The target is a ribosome-associated protein from Actinomycetes, or possibly one domain of it: MAGRIDAGDHRLSYSVGDPAPSLRPGRSGHDEPMRDVEIQDDSIRLGQFLKLADLAADGGDARELLGAGEVTVNGEPESRRGRQLVPGDVVTVGEDGVRVFAPGA

The starting binder is an antibody Fv with heavy-chain and light-chain variable domains: VH: QVQLQQSGPRLVRPSQTLSLTCAISGDSITNLDHHWSWIRQSPSRGLEWLGRTAPPSSAFNKYAVSVESRITVNPDTSRNQFTLQLNSVTPEDTALYYCAREYDSDSRPIGFDYWGQGTLVTVSS VL: QSALTQPASVSGSPGQSITISCTGTSSDIGGYNYVHWYQQHPDKAPKVLLYENSKLPSGVSSRFSGSKSGNTASLTISGLQAEDQADYHCQSDDRNTRSVFGGGTKLTVL

Structure prediction before any mutation:
């Protein structure tokens, strides 16, 4: 195989879903209902979403969280930063859970 | 240059375990950008992905539903290789087996970019 | 068993264009997962022909192009040449990151 691809993804959502940070009434304490995080496109990759949702500070942090087994997608452990997420998917890091949200989707 | 070199037996009897090894050169099995898979090919089913490992933890292993009760993919970081074990084989497991590297990226996935040479495994009495 | 559907065979004459389809479901191709295409000549391992639905690796002719709409991806080969005679496989992931391949398409150049 001769081909190696070295170009970045040109379609990223940069919006943080502030208008609806949480759609569920929270319980007091540490069991807070998950919040919604808005994306601009129909999908987003997990590594980019962790940064968008403020679950990781940067790409290096995201890789460390994923490699440490701290991240789940829809309840399953995930280490692939390239995993595609769509509206309705739930991402957790430790006890912090967020749901992917897209307006009008 | 990345190369994947396969080894293992070409004839396995029914009910036994099929074991294959994929040795990696030009890359590290611990590289977090890459995942390591076994894929097989037969005339009746075409290419069929079997499973992957992504060091450092077997918690990230993923297997095809069709074989998940019989398959294990194990990394060996000290030898820079990974293995396939497929238990309780039948003649339907006769196929050309490949190991392959998958590039993981949150911006530029390219699929399975390096493949081993292939090992034709026959399951027969 | 393959989760993605491809025609078993297609044929074309040199200079013509042909298209190979790859149809999945909302759980893979329709779930916005990328589709990759592999070319496989006899007795060789597959090699990446197109990635991310339509992008070309270095060294692959621009006669190959790809697209995706809904649950279906397409590979188009224009200016068909004898060397294009090969098997073509599509691949995507399902929503749980299991890889899924199509059944493969044998292209015959007449």
């Amino acid at each position: 195989m001769a081909g190696r691809i070295d170009a970045g993804d040109h379609r990223l959502s940069y919006s943080v879903g502030d208008p609806a940070p949480s759609l569920r009434p929270g319980r007091s304490g540490h069991d807070e209902p998950m919040r919604d995080v808005e994306i601009q496109d129909d999908s987003i990759r997990l590594g980019q979403f962790l940064k968008l949702a403020d679950l990781a500070a940067d790409g290096g942090d995201a890789r460390e969280l994923l490699g440490a087994g701290e991240v789940t997608v829809n309840g399953e452990p995930e280490s692939r930063r390239g995993r595609q997420l769509v509206p309705g998917d739930v991402v957790t890091v430790g006890e912090d859970g967020v749901r992917v949200f897209a307006p009008g989707a | 240059q990345v190369q994947l070199q396969q080894s293992g037996p070409r004839l396995v009897r029914p009910s036994q375990t099929l074991s294959l090894t994929c040795a990696i050169s030009g890359d590290s099995i611990t590289n977090l950008d890459h995942h390591w898979s076994w894929i097989r090919q037969s005339p009746s089913r075409g290419l069929e992905w079997l499973g992957r490992t992504a060091p450092p933890s077997s918690a990230f292993n993923k297997y095809a539903v069709s074989v998940e009760s019989r398959i294990t993919v194990n990394p060996d970081t000290s030898r820079n290789q990974f293995t396939l074990q497929l238990n309780s084989v039948t003649p339907e497991d006769t196929a050309l087996y490949y190991c392959a590297r998958e590039y993981d990226s949150d911006s530029r996935p390219i699929g399975f970019d390096y493949w081993g040479q292939g090992t034709l495994v026959t399951v027969s009495s | 068993q393959s989760a993605l559907t491809q025609p078993a065979s297609v044929s074309g004459s040199p200079g013509q264009s042909i298209t190979i389809s790859c149809t999945g479901t909302s759980s893979d191709i329709g779930g916005y997962n990328y589709v990759h295409w592999y070319q496989q000549h006899p007795d060789k391992a597959p090699k990446v022909l197109l990635y991310e639905n339509s992008k070309l690796p270095s060294g692959v002719s621009s006669r190959f192009s790809g697209s995706k709409s809904g649950n279906t991806a397409s590979l188009t080969i224009s200016g068909l040449q004898a060397e294009d005679q090969a098997d073509y496989h599509c691949q995507s992931d399902d929503r749980n990151t299991r890889s899924v391949f199509g059944g493969g398409t044998k292209l015959t150049v007449l």

The site centres on the target's strand and loop from Glu76 to Gln84, which include Arg80, Arg81 and Arg83. Around them lie Arg45 in another loop, Asp89 in a strand, and helices bearing Gln48, Lys51, Arg63 and Glu64. Numbering is sequential along each chain and follows no antibody scheme. All structures and binding effects here are computed predictions, not experimental measurements.

Q: What happens when heavy-chain F60Y and D106E are made together?

A: The pair is predicted to be tolerated, with no clear gain. In CDR-H2, Phe60 rests against target Gly69, Glu78 and Ser79, and Tyr60 adds hydrogen bonds to the target backbone. In CDR-H3, Glu106 keeps the salt bridge to target Lys51 but loses the one Asp106 makes to Arg81. Gains and losses may cancel, and the starting design remains the parent sequence.

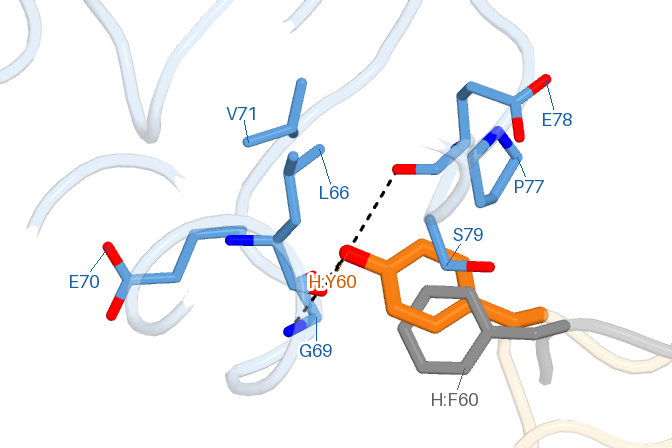
Heavy-chain F60Y near target Leu66, Gly69, Glu78 and Ser79, with the old side chain gray, the new one orange and target residues blue. Each close-up shows one of several predicted models, with close polar atoms joined by dashes; the discussion ignores those that don't recur across predictions.

Q: How does heavy-chain P56R, in CDR-H2, affect the interface?

A: The modelled interface improves. Pro56 only grazes target Gly67, whereas Arg56 lies against it and forms a salt bridge with target Glu64. A long, positive side chain reaching this acidic helix residue probably explains the gain, even though heavy-chain Asp106 loses its salt bridge to target Arg81. P56R is carried forward.

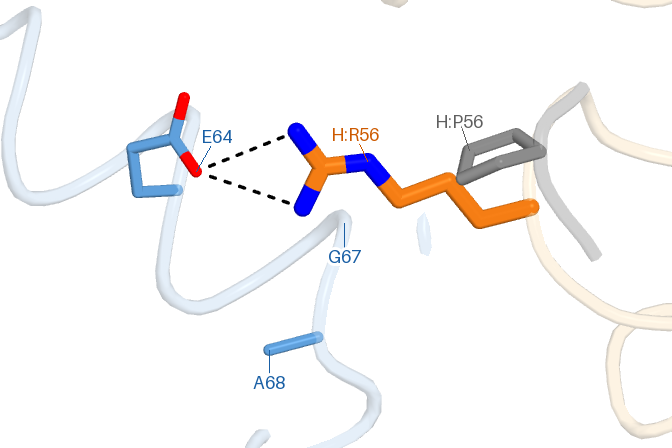
Heavy-chain P56R beside target Glu64, Gly67 and Ala68.

Q: What does heavy-chain F60T do?

A: It is predicted to strengthen binding. Phe60 spreads across target Gly69, Pro77, Glu78 and Ser79. Thr60 covers less surface but hydrogen-bonds to Ser79, while heavy-chain Lys62 gains a salt bridge to target Glu78 and also comes near the like charge of Arg83. The ring appears unnecessary, and a short hydroxyl side chain may suit Ser79 better than either aromatic residue. F60T joins the parent sequence.

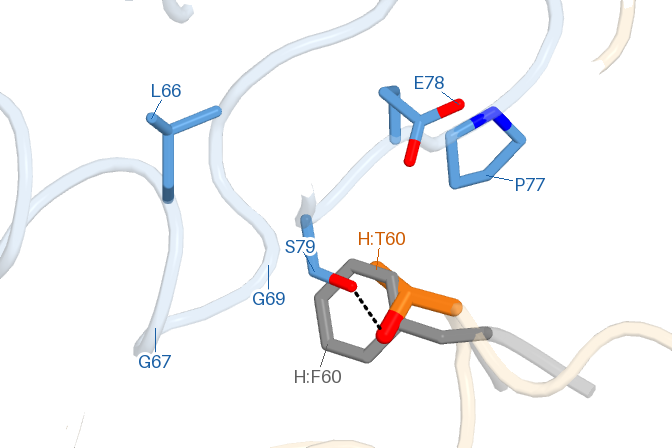
Heavy-chain F60T with target Gly69, Pro77, Glu78 and Ser79.

Q: How does a variant with heavy-chain S105Q fare?

A: Computed binding stays about level. Ser105, in CDR-H3, only brushes target Arg45, Arg81 and Gly82, and Gln105 makes only glancing contact with Arg81. Neither side chain engages the target closely, which probably explains the indifference. The edit is not kept.

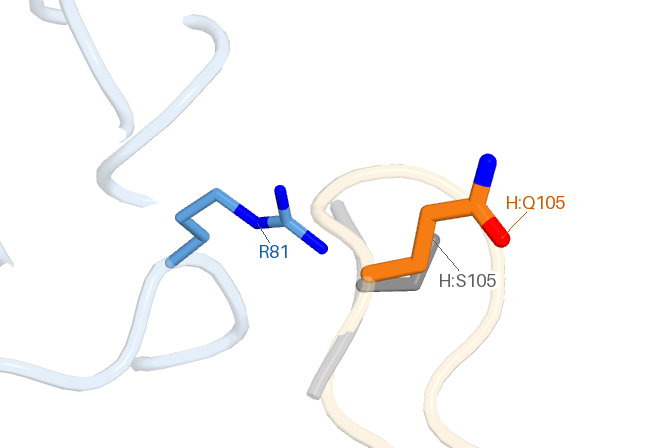
Heavy-chain S105Q near target Arg81.

Q: What is the effect of light-chain T97Y, in CDR-L3?

A: Computed binding goes down. Thr97 hydrogen-bonds to target Glu78 and lies against Arg83. Tyr97 gives up the Glu78 bond, contacting Arg80 and bonding to the backbone of Gly82 and Arg83 instead. Nearby, light-chain Arg95 loses its salt bridge to target Asp89. The ring may be too bulky to fit without disturbing its neighbours, and the parent sequence retains threonine.

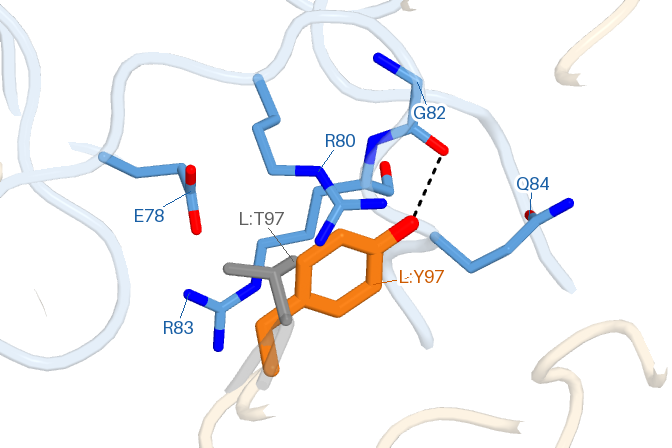
Light-chain T97Y among target Glu78, Arg80, Gly82 and Arg83.

Q: What follows from combining heavy-chain P109Q with light-chain T97S?

A: The combination is predicted to be advantageous. Heavy-chain Pro109 scarcely reaches target Arg45, whereas Gln109 sits against Gly82 and hydrogen-bonds to its backbone. Light-chain Ser97 preserves threonine's bond to target Glu78 and adds one to Arg80. These bonds seem to outweigh the salt bridges lost between heavy-chain Asp33 and target Arg63, and between heavy-chain Lys62 and target Glu78. Neither edit can be credited alone, and both enter the parent sequence.

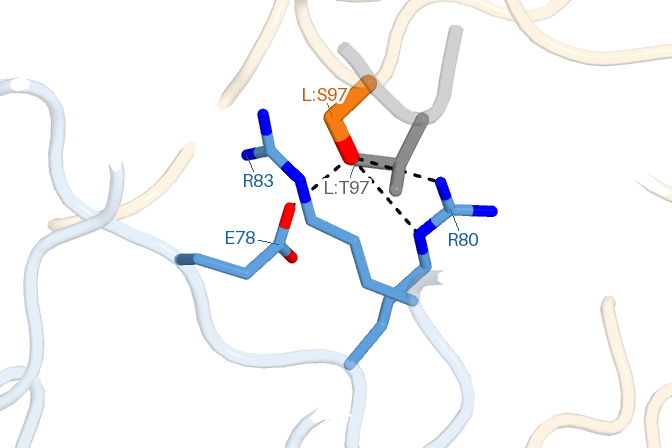
Light-chain T97S with target Glu78, Arg80 and Arg83.

Q: How does the interface respond to light-chain R95Y?

A: The modelled interface deteriorates sharply. Arg95, in CDR-L3, forms a salt bridge with target Asp89 and hydrogen-bonds to the backbone of Gln84. With Tyr95 the binder shifts on the target, the residue's backbone bonds to target Ser79, and heavy-chain Thr60 loses its own bond to that serine. Arginine probably helps fix the binder's orientation through a charge pair that tyrosine cannot supply. Arg95 stays.

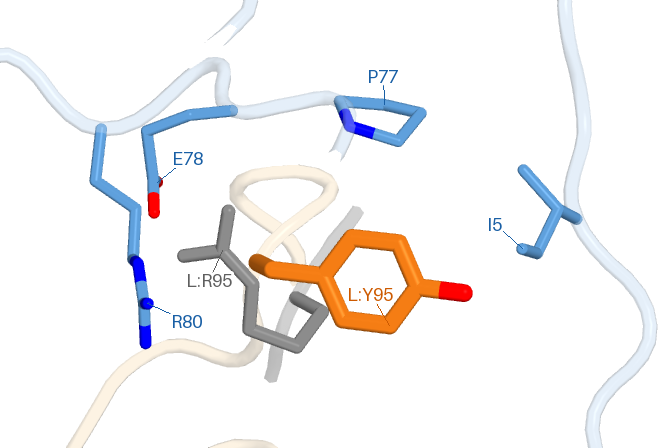
Light-chain R95Y near target Ile5, Pro77, Glu78 and Arg80, with the parent binder overlaid on the variant's pose.

Q: What does heavy-chain S107W do in CDR-H3?

A: It is predicted to be tolerated, without benefit. Ser107 hydrogen-bonds to target Arg45 through its own backbone, and Trp107 does the same. A contact made by the main chain can plausibly survive even a large change of side chain. The parent sequence is unchanged.

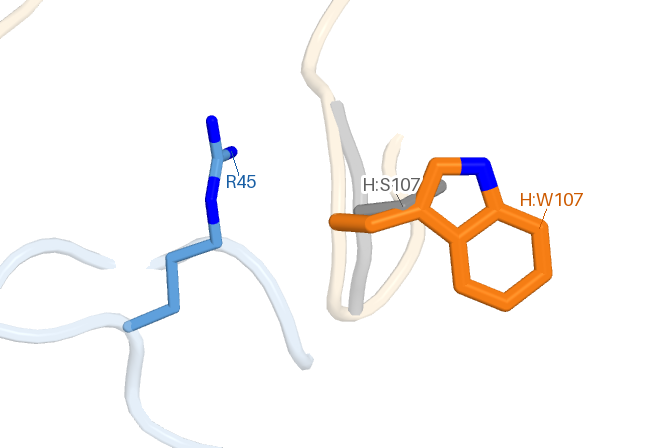
Heavy-chain S107W beside target Arg45.

Q: What happens with light-chain Y34Q and D93Q together?

A: Computed binding is about the same. Tyr34, in CDR-L1, hydrogen-bonds to target Arg45 and rests on Gln84, while Gln34 hardly reaches either. In CDR-L3, Gln93 still touches target Arg80 but lacks the salt bridge of Asp93. Heavy-chain Asp104 gains a salt bridge to that arginine, which may compensate. Neither edit is carried forward.

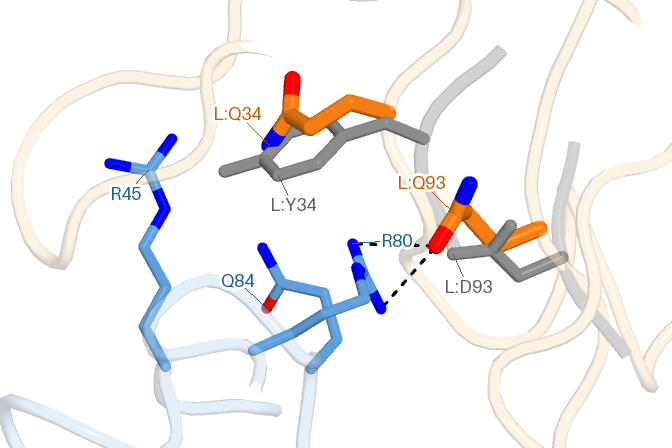
Light-chain Y34Q and D93Q with target Arg45, Arg80 and Gln84.

Q: How does heavy-chain D106S compare with the parent sequence?

A: The two are predicted to bind similarly. Asp106 has a salt bridge to target Lys51 and a backbone hydrogen bond to Gln48, while Ser106 simply lies against Arg81. The Lys51 pairing apparently adds little, perhaps because water competes for both charges. The edit is set aside.

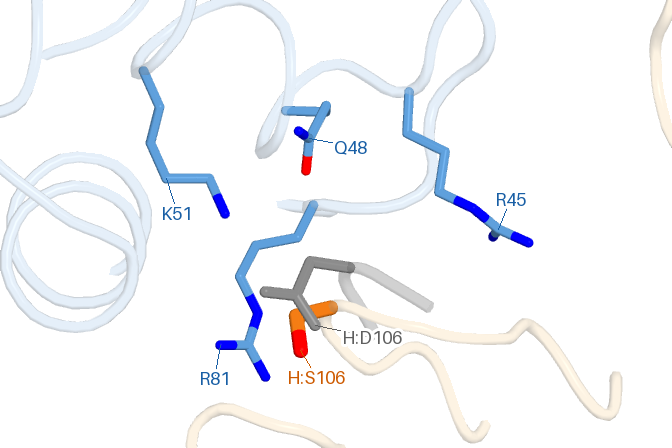
Heavy-chain D106S among target Arg45, Gln48, Lys51 and Arg81.

Q: What is the effect of light-chain D93Y?

A: It is predicted to be severely damaging. Asp93 pairs with target Arg80, but the variant cannot be placed reliably on the target, so its contacts are unknown. Since uncharged glutamine is tolerated here alongside Y34Q, the ring's bulk is a likelier cause than loss of charge alone. Asp93 is retained.

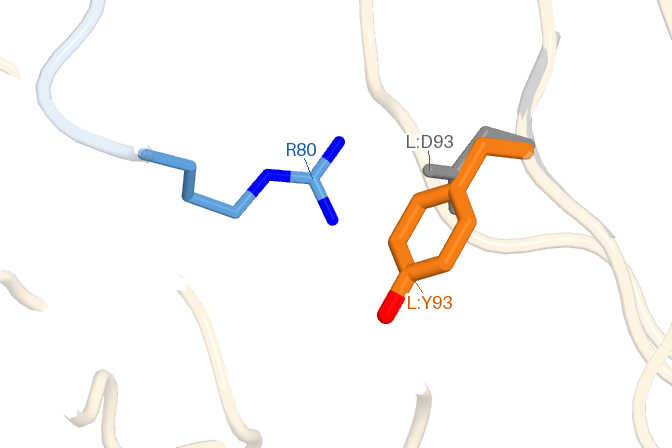
Light-chain D93Y near target Arg80, with the variant overlaid on the parent's pose.

Q: How do heavy-chain D106G and light-chain G31E fare as a pair?

A: They are predicted to weaken binding. Heavy-chain Gly106 loses aspartate's links to target Lys51 and Gln48, and heavy-chain Asp104 loses its hydrogen bond to the backbone of target Arg81. Light-chain position 31 only skims target Val86 before and after. Because serine is tolerated at 106, glycine's flexibility may be loosening CDR-H3, though a cost from G31E cannot be excluded. Both edits are dropped.

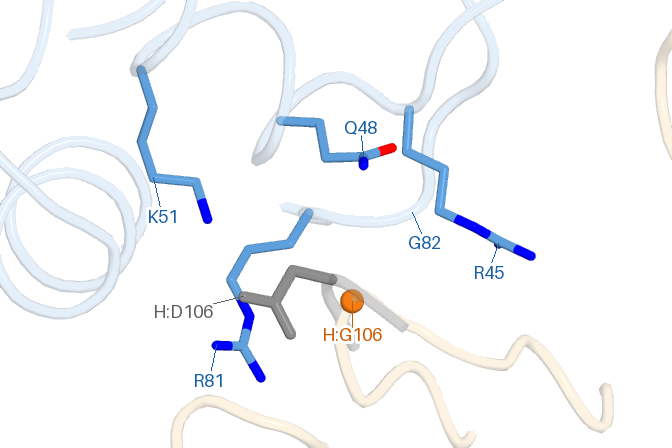
Heavy-chain D106G with target Arg45, Gln48, Lys51, Arg81 and Gly82.

Q: What does light-chain R95W do?

A: Computed binding goes down steeply. Trp95 keeps the backbone hydrogen bond to target Arg83 but loses arginine's links to Asp89 and Gln84. Heavy-chain Lys62 also loses its salt bridge to target Glu76. Together with the tyrosine result, this suggests that a large side chain is no substitute for arginine's charge and flexible reach. The parent sequence keeps Arg95.

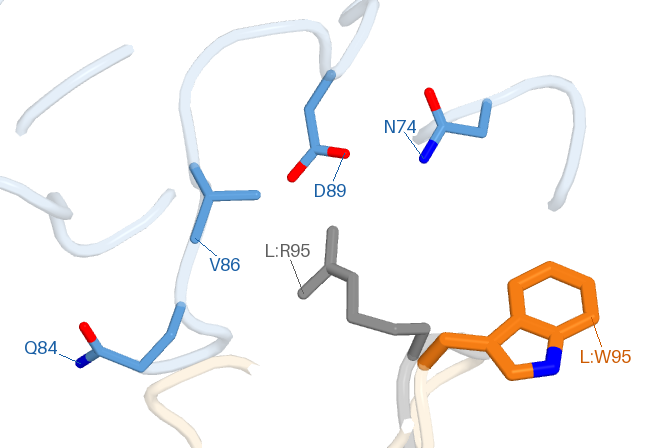
Light-chain R95W near target Asn74, Gln84, Val86 and Asp89.

Q: How does the interface respond to heavy-chain Q109D?

A: The modelled interface is about as favorable as before. Asp109 gives up glutamine's bond to the backbone of target Gly82 and only grazes Arg45, while heavy-chain Asp104 gains contact with target Arg81. The glutamine's bond therefore looks replaceable, although this does not settle whether removing proline or introducing light-chain Ser97 drives their joint gain. Gln109 stays.

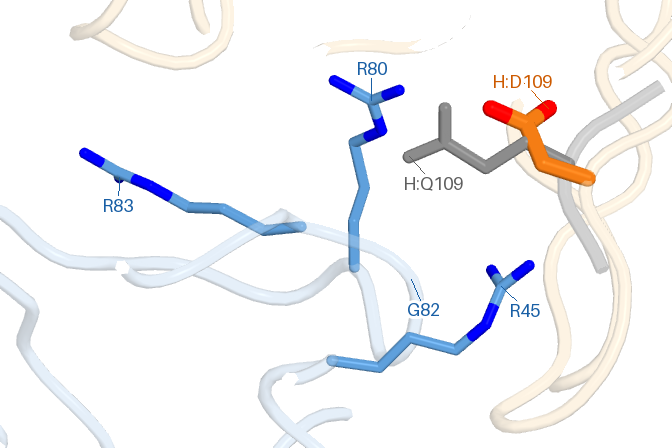
Heavy-chain Q109D with target Arg45, Arg80, Gly82 and Arg83.

Q: What happens when heavy-chain L32A accompanies light-chain S97W?

A: The pair is predicted to weaken binding greatly. In the parent, heavy-chain Leu32 leans on target Arg63, and light-chain Ser97 hydrogen-bonds to target Glu78 and Arg80. The variant has no dependable modelled arrangement from which to read new contacts. Crowding at 97 would agree with the T97Y result, but shortening Leu32 may also contribute. Neither edit is kept.

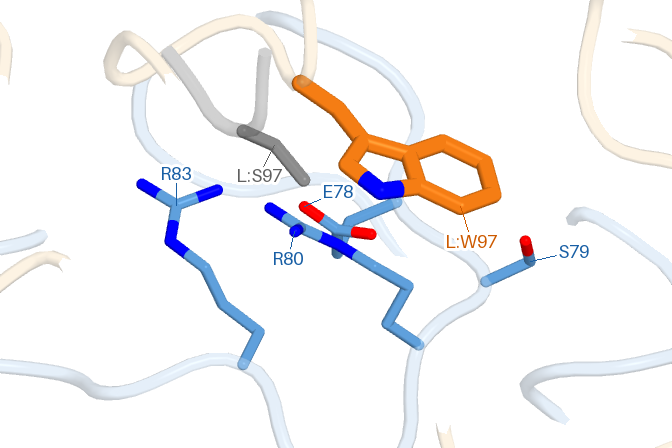
Light-chain S97W among target Glu78, Ser79, Arg80 and Arg83.

Q: What is the effect of heavy-chain S107E?

A: It is predicted to be tolerated, with little change. Glu107 keeps serine's backbone hydrogen bond to target Arg45 without forming a salt bridge to it, though heavy-chain Asp106 regains one to target Arg81. As with tryptophan, the side chain at 107 seems to matter little. The edit is not adopted.

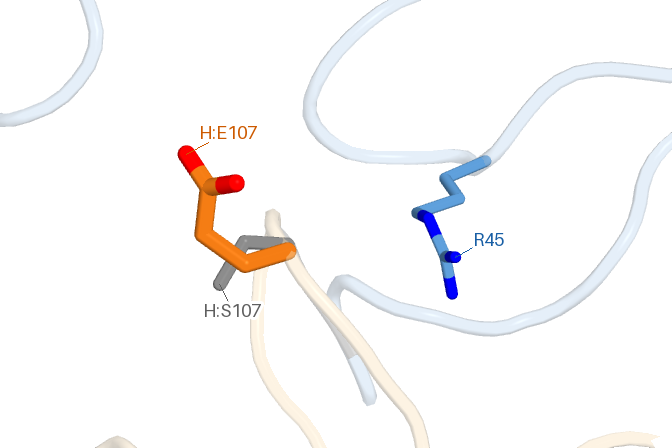
Heavy-chain S107E beside target Arg45.

The best design overall carries heavy-chain P56R, F60T and P109Q with light-chain T97S. It is predicted to bind far better than the starting design, and its interface is modelled with confidence.

Its sequence is: VH: QVQLQQSGPRLVRPSQTLSLTCAISGDSITNLDHHWSWIRQSPSRGLEWLGRTAPRSSATNKYAVSVESRITVNPDTSRNQFTLQLNSVTPEDTALYYCAREYDSDSRQIGFDYWGQGTLVTVSS VL: QSALTQPASVSGSPGQSITISCTGTSSDIGGYNYVHWYQQHPDKAPKVLLYENSKLPSGVSSRFSGSKSGNTASLTISGLQAEDQADYHCQSDDRNSRSVFGGGTKLTVL

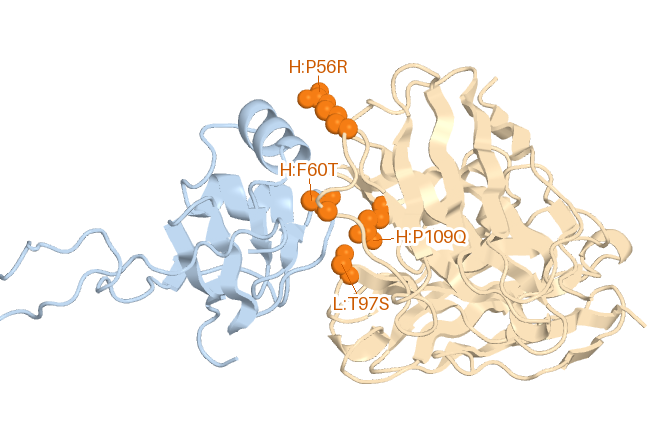
The whole final complex, with the target pale blue, the binder pale orange and the side chains that differ from the start as orange spheres.

The predictions favor a binder that meets the target's acidic residues with arginine: light-chain Arg95 at Asp89 and heavy-chain Arg56 at Glu64. Along target Glu78, Ser79 and Arg80 they favor small hydroxyl side chains, with threonine at heavy-chain 60 and serine at light-chain 97. The serine's advantage is seen only together with heavy-chain Gln109, where aspartate does about as well.

In the final model, the target's basic residues meet acidic partners. Arg80 pairs with heavy-chain Glu102 and light-chain Asp93, Arg81 with heavy-chain Asp33, and Arg45 with light-chain Glu52, although of these partners only Asp93 is varied. Not every charge pair appears necessary: heavy-chain 106 accepts serine, and an added acid at heavy-chain 107 or 109 brings no predicted gain. Heavy-chain 105 and 107 also accept larger side chains.

Above all, the predictions argue against large aromatic residues at light-chain 93, 95 and 97. Glycine at heavy-chain 106, glutamate at light-chain 31 and alanine at heavy-chain 32 deserve caution, though each appears only in a paired variant. The favored CDR-L3 keeps its arginine at 95, with compact polar side chains at 93 and 97.